# Mutating a minibinder against a Methanimicrococcus pyridoxamine 5'-phosphate oxidase-like domain-containing protein

Target sequence: MEYLPDYTRILKQGGIIALATSVNDKPNVRIVNYCCDETNPSVLYFATGFDSGKISELEENESAAFTTIPKSHDDTPHVRAYNASVCKSELFLNDVKDLFLAHSPGLAETFEMIGDSLSVYEIHVKDADVIVDMLEIGKVSFN

Starting binder sequence: GIEINYLDGDVAVSMEADTADQAQQILDVIEEFVNENPDSIEGVKVFSKIDEEKNKLIILVIVLFKPDSPIQVELQIQLTDLLQEKDEEIESQ

This is the structural model for those sequences.
């Protein structure tokens, strides 16, 4: 894939996404912290908890989409995953904790204090746009 | 200083405080924000510990958003901005 290096770099440098899910054709969008292992770039991880009803939404409909959130007002590089799925991970937070902290060091105290209450979910990207800059846009597919 | 993170839409605010007054100023912003948005916020959870190496109080506040709030993302951003502005104000004192 021609744009896989750019896709991987953009995800590695980020730490938050706007994640879109839906239940019964009703979409929902929220901000989540994520992490990604650059050796398996089609899979992102995020953590959720607190029995807020969001967990049941993820389990009813696996279809998802996301965009990375730019770090600044002059932020051209981003990834737009328009075809993805979400599932509960077999991993525990401690299995991916260091990966989360590489993306978002500020999570350290949160994970120490409440990490035992968090579950890990996976986002499996199937198709994404890769925006390298205003003049260069590509695609990746993991089908 | 403070750290702000997002746990599947809920806002996690971690603070390391030198004084009770600094911690209280941040907590007051959170309390006012929660009181102004009752239709969108389900509740708040508060955790604390002592960092014995630094001899500092660590406070974690989780602002729980109602999952069907139509302005959830807007409120996540507004709270983040308010807290960052307040933290900068405190650090400049």
């Amino acid at each position: 894939m021609e744009y896989l290096p750019d896709y991987t770099r953009i995800l590695k440098q980020g730490g938050i996404i706007a994640l879109a899910t839906s239940v019964n054709d009703k979409p929902n969008v929220r901000i989540v912290n994520y992490c990604c292992d650059e050796t398996n770039p089609s899979v992102l991880y995020f953590a959720t908890g607190f029995d807020s009803g969001k967990i049941s939404e993820l389990e009813e409909n696996e279809s998802a989409a996301f965009t990375t959130i730019p770090k600044s007002h002059d932020d051209t590089p981003h990834v737009r995953a328009y075809n993805a799925s979400v599932c509960k991970s077999e991993l525990f937070l401690n299995d991916v904790k260091d990966l989360f902290l590489a993306h978002s060091p500020g999570l350290a105290e949160t994970f120490e204090m409440i990490g035992d209450s968090l579950s890990v979910y996976e986002i499996h990207v199937k198709d994404a746009d890769v925006i390298v800059d205003m003049l260069e846009i590509g695609k990746v597919s993991f089908n | 200083g403070i750290e702000i993170n997002y746990l599947d839409g809920d806002v996690a605010v971690s603070m390391e405080a030198d004084t009770a007054d600094q911690a209280q100023q941040i907590l007051d912003v959170i309390e006012e924000f929660v009181n102004e948005n009752p239709d969108s916020i389900e509740g708040v959870k508060v955790f604390s510990k002592i960092d014995e190496e630094k001899n500092k109080l660590i406070i974690l506040v989780i602002v729980l958003f109602k999952p069907d709030s139509p302005i959830q993302v807007e409120l996540q951003i507004q709270l983040t901005d308010l807290l960052q502005e307040k933290d900068e104000e405190i650090e400049s004192q």

All structures and binding effects described here were predicted by computation, and none was measured.

## I to V at position 58

The binder's I58, in strand 4, rested against the target's E109. With valine there, computed binding was essentially unchanged, and the parent sequence was kept. V58 still reached E109, so the extra carbon of isoleucine seemed dispensable.

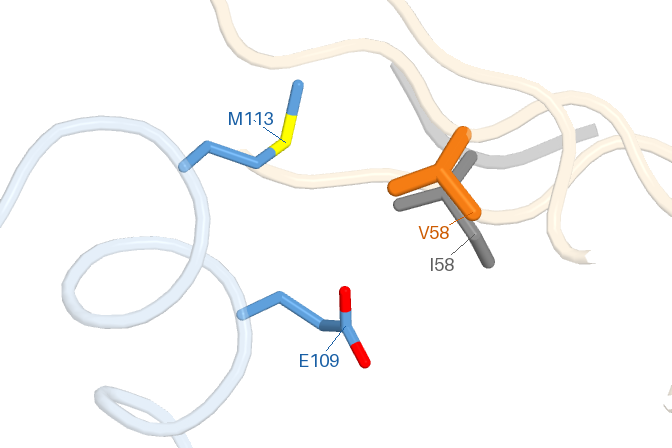
I to V at position 58 near the target's E109 and M113, with the old side chain gray, the new one orange and target residues blue. Only one of the repeated predictions is pictured each time, with dashes for its possible hydrogen bonds; only those that persist from model to model count as bonds in the text.

## D to L at position 10

D10, in the binder's strand 2, formed a salt bridge with the target's K54. Leucine sent computed binding down. L10 found no lasting partner, the binder shifted, and its G9 lost a backbone hydrogen bond to the target's I31. The charge pair had probably helped hold the binder in position.

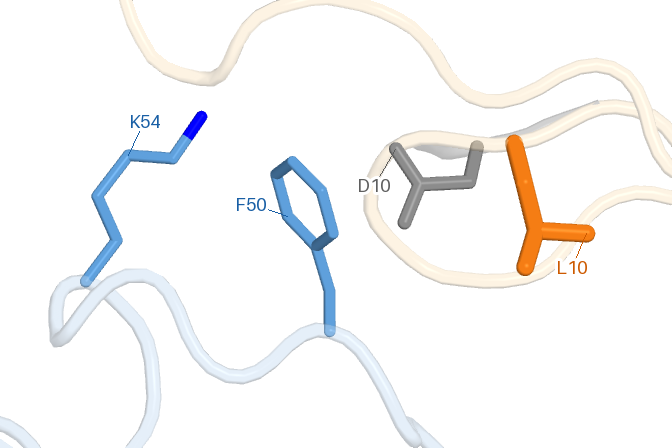
D to L at position 10, with the target's F50 and K54.

## L to K at position 7

L7, in the binder's strand 1, lay against the target's L118. Computed binding went down sharply with lysine, and the mutant could not be placed reliably on the target. A likely cause was the cost of burying a charge in a hydrophobic spot.

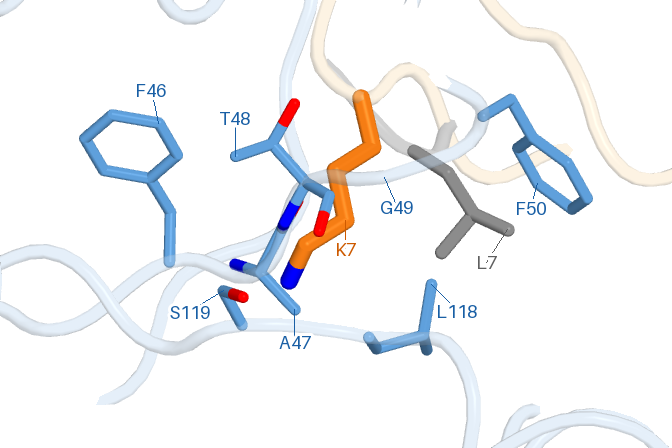
L to K at position 7, overlaid on the parent's pose near the target's F46, F50 and L118.

## D to V at position 8

The binder's loop residue D8 formed a salt bridge with the target's R30, hydrogen-bonded to T48 and touched V32 and F46, while its backbone bonded to K54. This mutant's computed binding went down. Valine occupied much the same site but made neither the salt bridge nor the T48 bond, suggesting that shape alone could not replace the carboxylate.

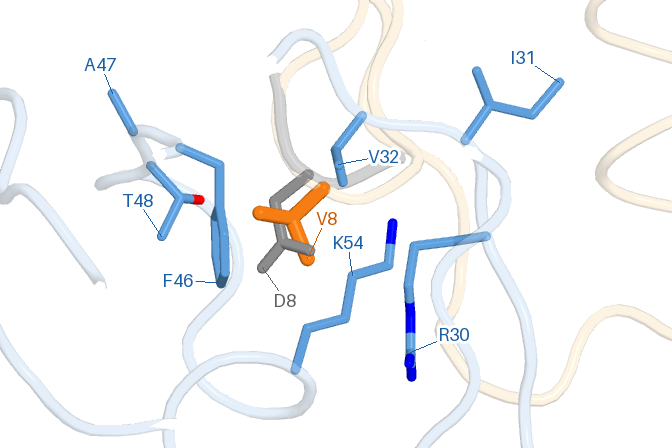
D to V at position 8, among the target's R30, V32, F46, T48 and K54.

## L to V at position 64

L64, in the binder's strand 4, only grazed the target's F50. Valine left computed binding about level, and the parent sequence stayed. V64 had no steady target contact, so that light touch had apparently contributed little.

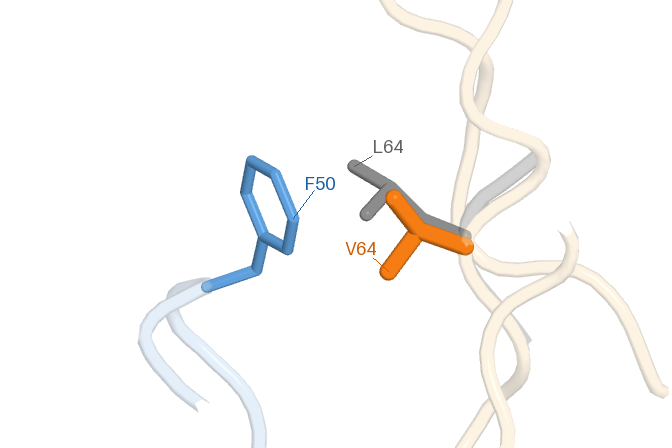
L to V at position 64, beside the target's F50.

## A to Q at position 12

The binder's A12, in strand 2, just brushed the target's T110. With glutamine, computed binding went down. Q12 gained a hydrogen bond to T110, but the binder's N5 lost its bond to the target's N33, and the binder's D8 lost its salt bridge with R30. Fitting in the longer side chain may have disturbed these more useful contacts.

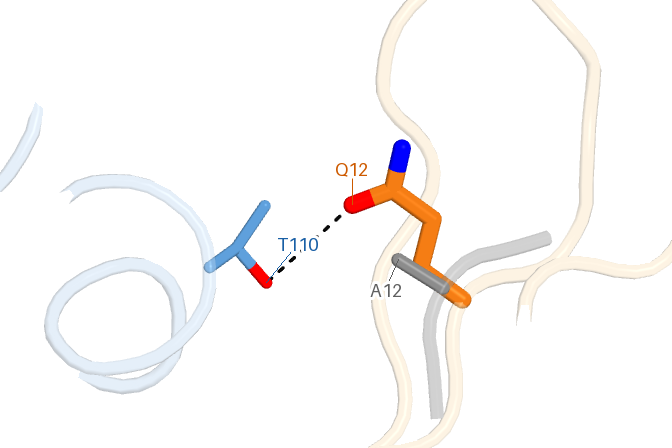
A to Q at position 12, beside the target's T110.

## L to K at position 7, A to S at position 12 and I to T at position 62

In the parent sequence, L7 touched the target's L118, A12 grazed T110, and I62 in strand 4 leaned on F50 and I114. Together the mutations drove computed binding far down, leaving no trustworthy arrangement of the complex. Lysine at position 7 had done this alone, so the other two could not be judged.

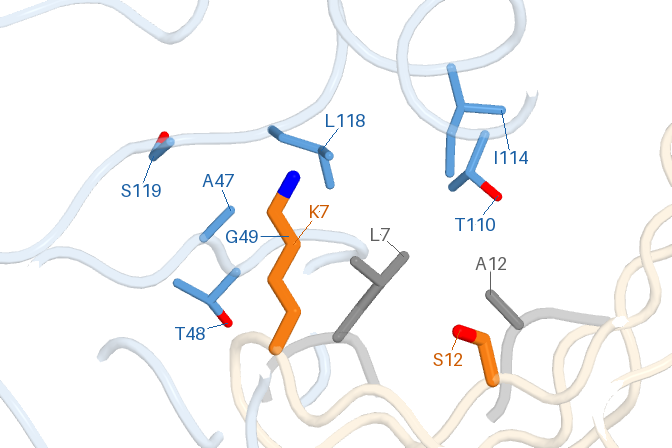
L to K at position 7 and A to S at position 12, overlaid on the parent's pose near the target's T110, I114 and L118.

## V to A at position 73

V73, in the binder's helix 2, touched the target's V29, R30 and I31. Alanine sent computed binding up, and this mutant became the parent sequence. A73 kept only I31, and the binder's N5 lost its bond to N33, but the binder's P67 now reached the target's G53 and its Q72 reached R30. The smaller side chain may have let the helix and nearby loop settle more comfortably.

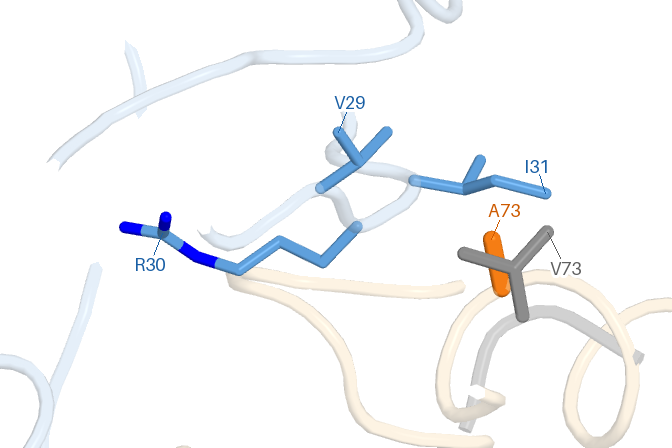
V to A at position 73, with the target's V29, R30 and I31.

## N to Q at position 5

The binder's N5, in strand 1, hydrogen-bonded to the backbone of the target's G106 and touched L107. Lengthening it to glutamine brought computed binding down. Q5 still touched both residues but traded the G106 bond for one to N33. Asparagine's shorter reach probably suited the G106 backbone better.

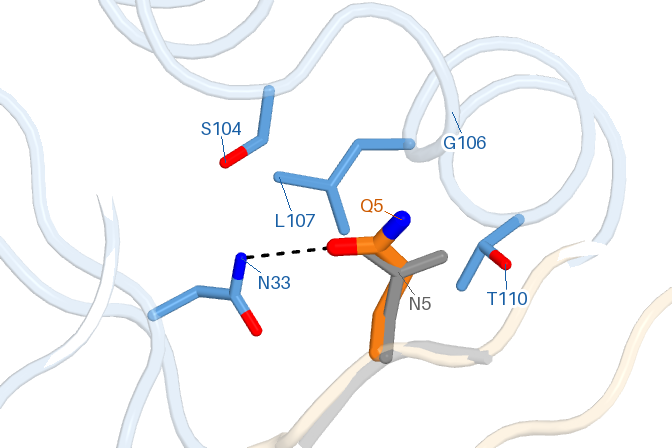
N to Q at position 5, near the target's N33, G106 and L107.

## L to M at position 7

In the current parent sequence, L7 touched the target's T110 and made backbone hydrogen bonds with N33. Computed binding went down with methionine. M7 kept those bonds and touched I114 and L118 instead, so the contacts offered no clear explanation. Since lysine had also lowered computed binding, this site may prefer a compact, branched side chain to a long, flexible one.

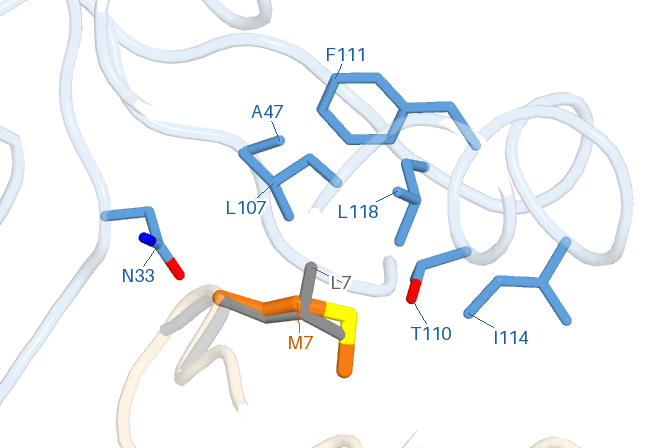
L to M at position 7, near the target's N33, T110, I114 and L118.

## D to N at position 8, L to I at position 60 and I to L at position 62

The binder's D8 paired with the target's R30 and hydrogen-bonded to T48. In strand 4, L60 covered the target's T110, M113 and I114, and I62 met F50 and I114.

Computed binding went down for the triple mutant. N8 kept the T48 bond and added a backbone bond to A47 but lost the salt bridge. I60 exchanged I114 for E109, while L62 kept both partners. The missing charge fitted the earlier valine result at position 8, although no single mutation could be blamed.

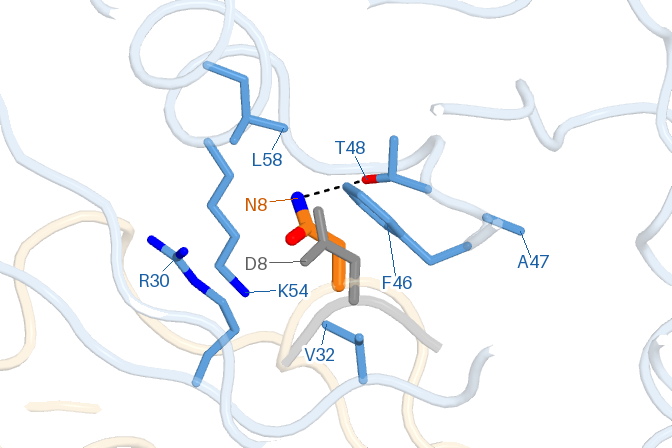
D to N at position 8, among the target's R30, F46, A47 and T48.

## Q to I at position 72

Q72, in the binder's helix 2, lay against the target's R30. Computed binding went up with isoleucine, giving a new parent sequence. I72 touched the same arginine, whose aliphatic stem can accept a hydrophobic neighbor. Hydrogen bonds also appeared from the binder's N5 to the target's N33, and from the backbones of the binder's D8 and S69 to A47 and N28, suggesting a better seated interface.

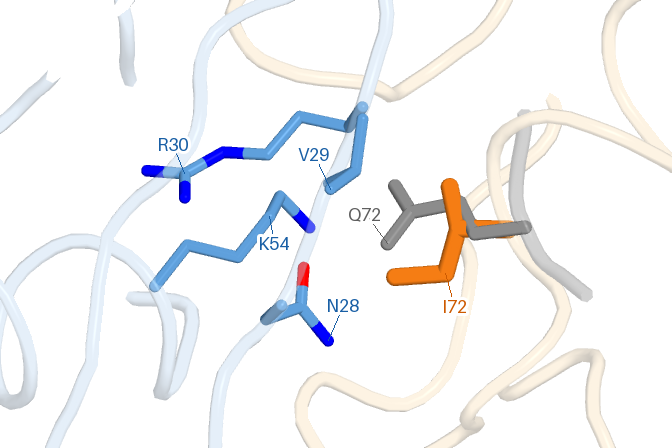
Q to I at position 72, near the target's N28, V29 and R30.

## I to V at position 58 in the new parent sequence

The binder's I58 now only skimmed the target's E109 and M113. Computed binding held steady with valine, and the mutation was not kept. V58 rested on E109, and either side chain again seemed adequate.

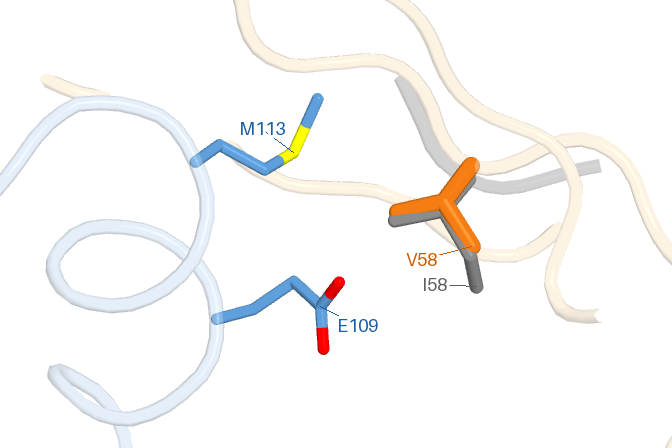
I to V at position 58, with the target's E109 and M113.

## E to D at position 3, S to A at position 14 and A to Y at position 17

The binder's E3, in strand 1, touched the target's G106. S14, in strand 2, grazed G106, E109 and T110, while the loop residue A17 had no regular target contact.

Computed binding went up, and all three mutations entered the parent sequence. D3 still touched G106, A14 brushed E109 and T110, and Y17 remained without a partner, while the binder's N5 gained packing against the target's N33. These small changes did not explain the gain or show which mutation produced it.

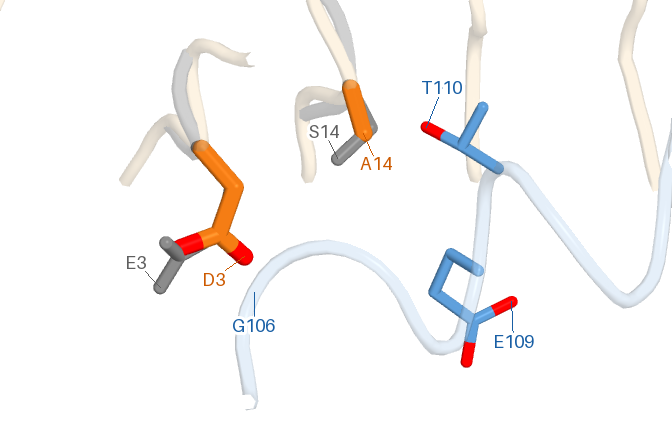
S to A at position 14 and E to D at position 3, near the target's G106, E109 and T110.

## S to D at position 48, I to L at position 58 and Q to F at position 76

The binder's S48, in strand 3, grazed the target's M113, and I58 touched E109. Q76, in helix 2, lay on the target's I31 and hydrogen-bonded to its backbone.

This combination took computed binding down steeply. F76 still touched I31 but could not form the bond, D48 and L58 made only glancing contacts, and the binder's K49 lost its salt bridge with E109. The lost polar contacts, or added negative charge near an acidic target helix, may have been responsible, but the effects were not separated.

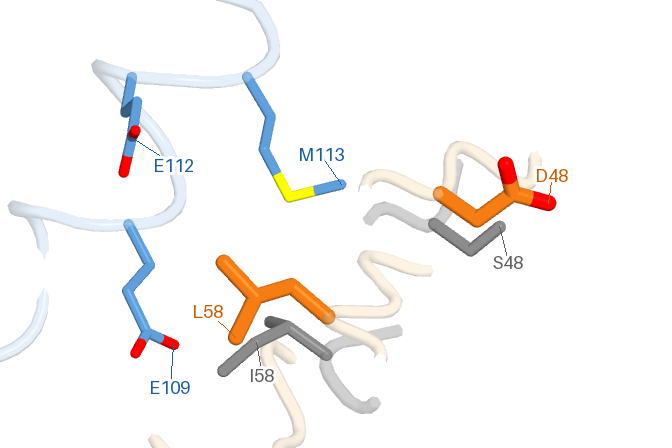
I to L at position 58 and S to D at position 48, near the target's E109, E112 and M113.

## Y to I at position 6

Y6, in the binder's strand 1, spread across the target's I16, I31 and V32 and made backbone hydrogen bonds with N33. With isoleucine, computed binding went down by a large margin. I6 kept the backbone bonds but reached only I31, and the binder's neighboring N5 and L7 lost contacts with N33 and L118. The broad ring probably both covered this hydrophobic patch and steadied the strand.

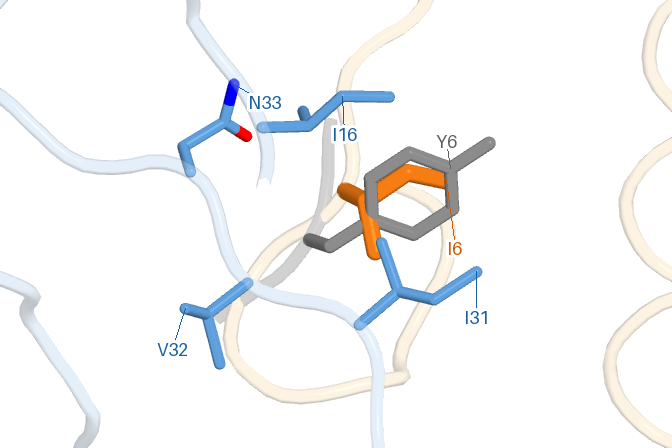
Y to I at position 6, with the target's I16, I31, V32 and N33.

## A to R at position 14, L to I at position 60 and P to L at position 67

The binder's A14 brushed the target's E109 and T110, L60 covered T110, M113 and I114, and the loop residue P67 sat against G53 and K54.

Computed binding went far down. R14 touched E109 without forming a salt bridge, and I60 again lost I114. L67 gave up G53 while gaining a backbone bond to N28, and the binder's N5 lost its bond to G106. Poorer packing or the loss of proline's rigidity could have contributed, though no mutant tested these mutations singly.

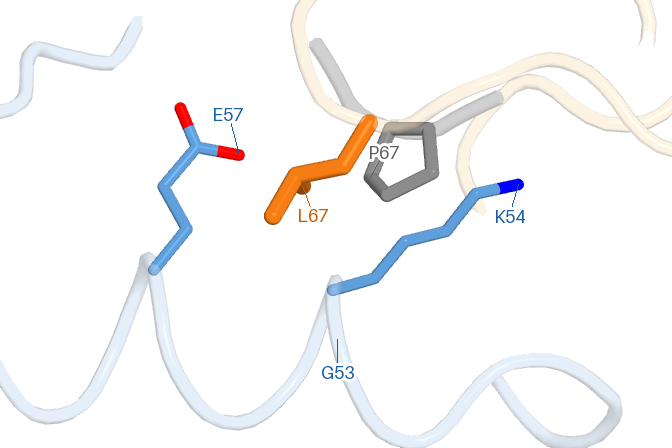
P to L at position 67, near the target's G53, K54 and E57.

## L to V at position 64 in the new parent sequence

The binder's L64 still made only faint contact with the target's F50. Computed binding hardly moved with valine, so the parent sequence stood. V64 lost that contact, and the binder's G9 and D10 lost their bonds to I31 and K54. The contacts did not explain why these losses were tolerated.

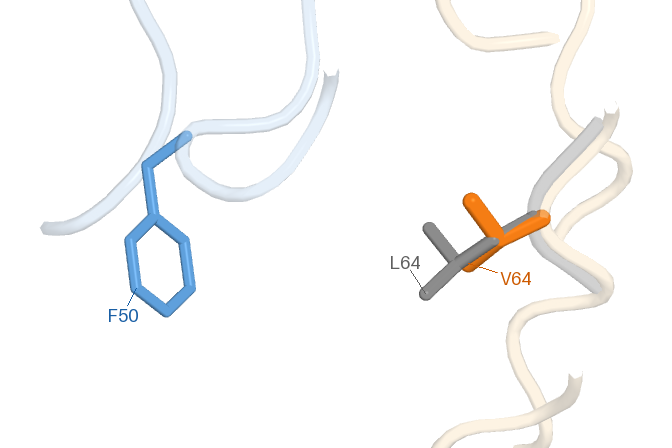
L to V at position 64, next to the target's F50.

## The final design and what this target wants

The best design carried E to D at position 3, S to A at position 14, A to Y at position 17, Q to I at position 72 and V to A at position 73. Its computed binding was far above that of the starting binder, and its interface was predicted with confidence.

Final binder sequence: GIDINYLDGDVAVAMEYDTADQAQQILDVIEEFVNENPDSIEGVKVFSKIDEEKNKLIILVIVLFKPDSPIIAELQIQLTDLLQEKDEEIESQ

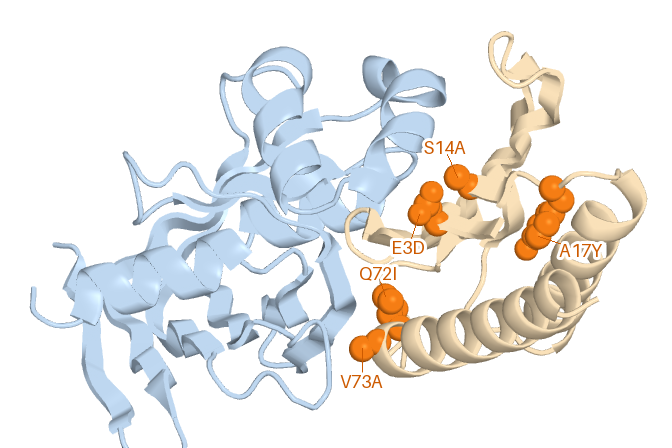
The final complex, with the target pale blue, the binder pale orange and side chains that differ from the start as orange spheres.

The predictions favored a binder whose first strand and following loop made backbone bonds with the target's I31 and N33. Along that stretch, they favored asparagine at position 5 for the G106 backbone, a broad aromatic ring at 6 over I16, I31 and V32, and leucine at 7 near L118. Aspartates at 8 and 10 supplied partners for the target's R30 and K54. In helix 2, the preference was for hydrophobic isoleucine at 72 against R30 and small alanine at 73.

The modelled interface also relied on the binder's F47, L60 and I62 covering the target's hydrophobic F50, M113 and I114, on its K49 pairing with E109 and E112, and on its Q76 bonding to I31, though none of these was mutated alone. Positions 58 and 64 tolerated valine. The predictions argued against a charged or flexible side chain at 7, hydrophobic replacements for the two aspartates, loss of the ring at 6, and longer side chains at 5 or 12, even when those added a new hydrogen bond.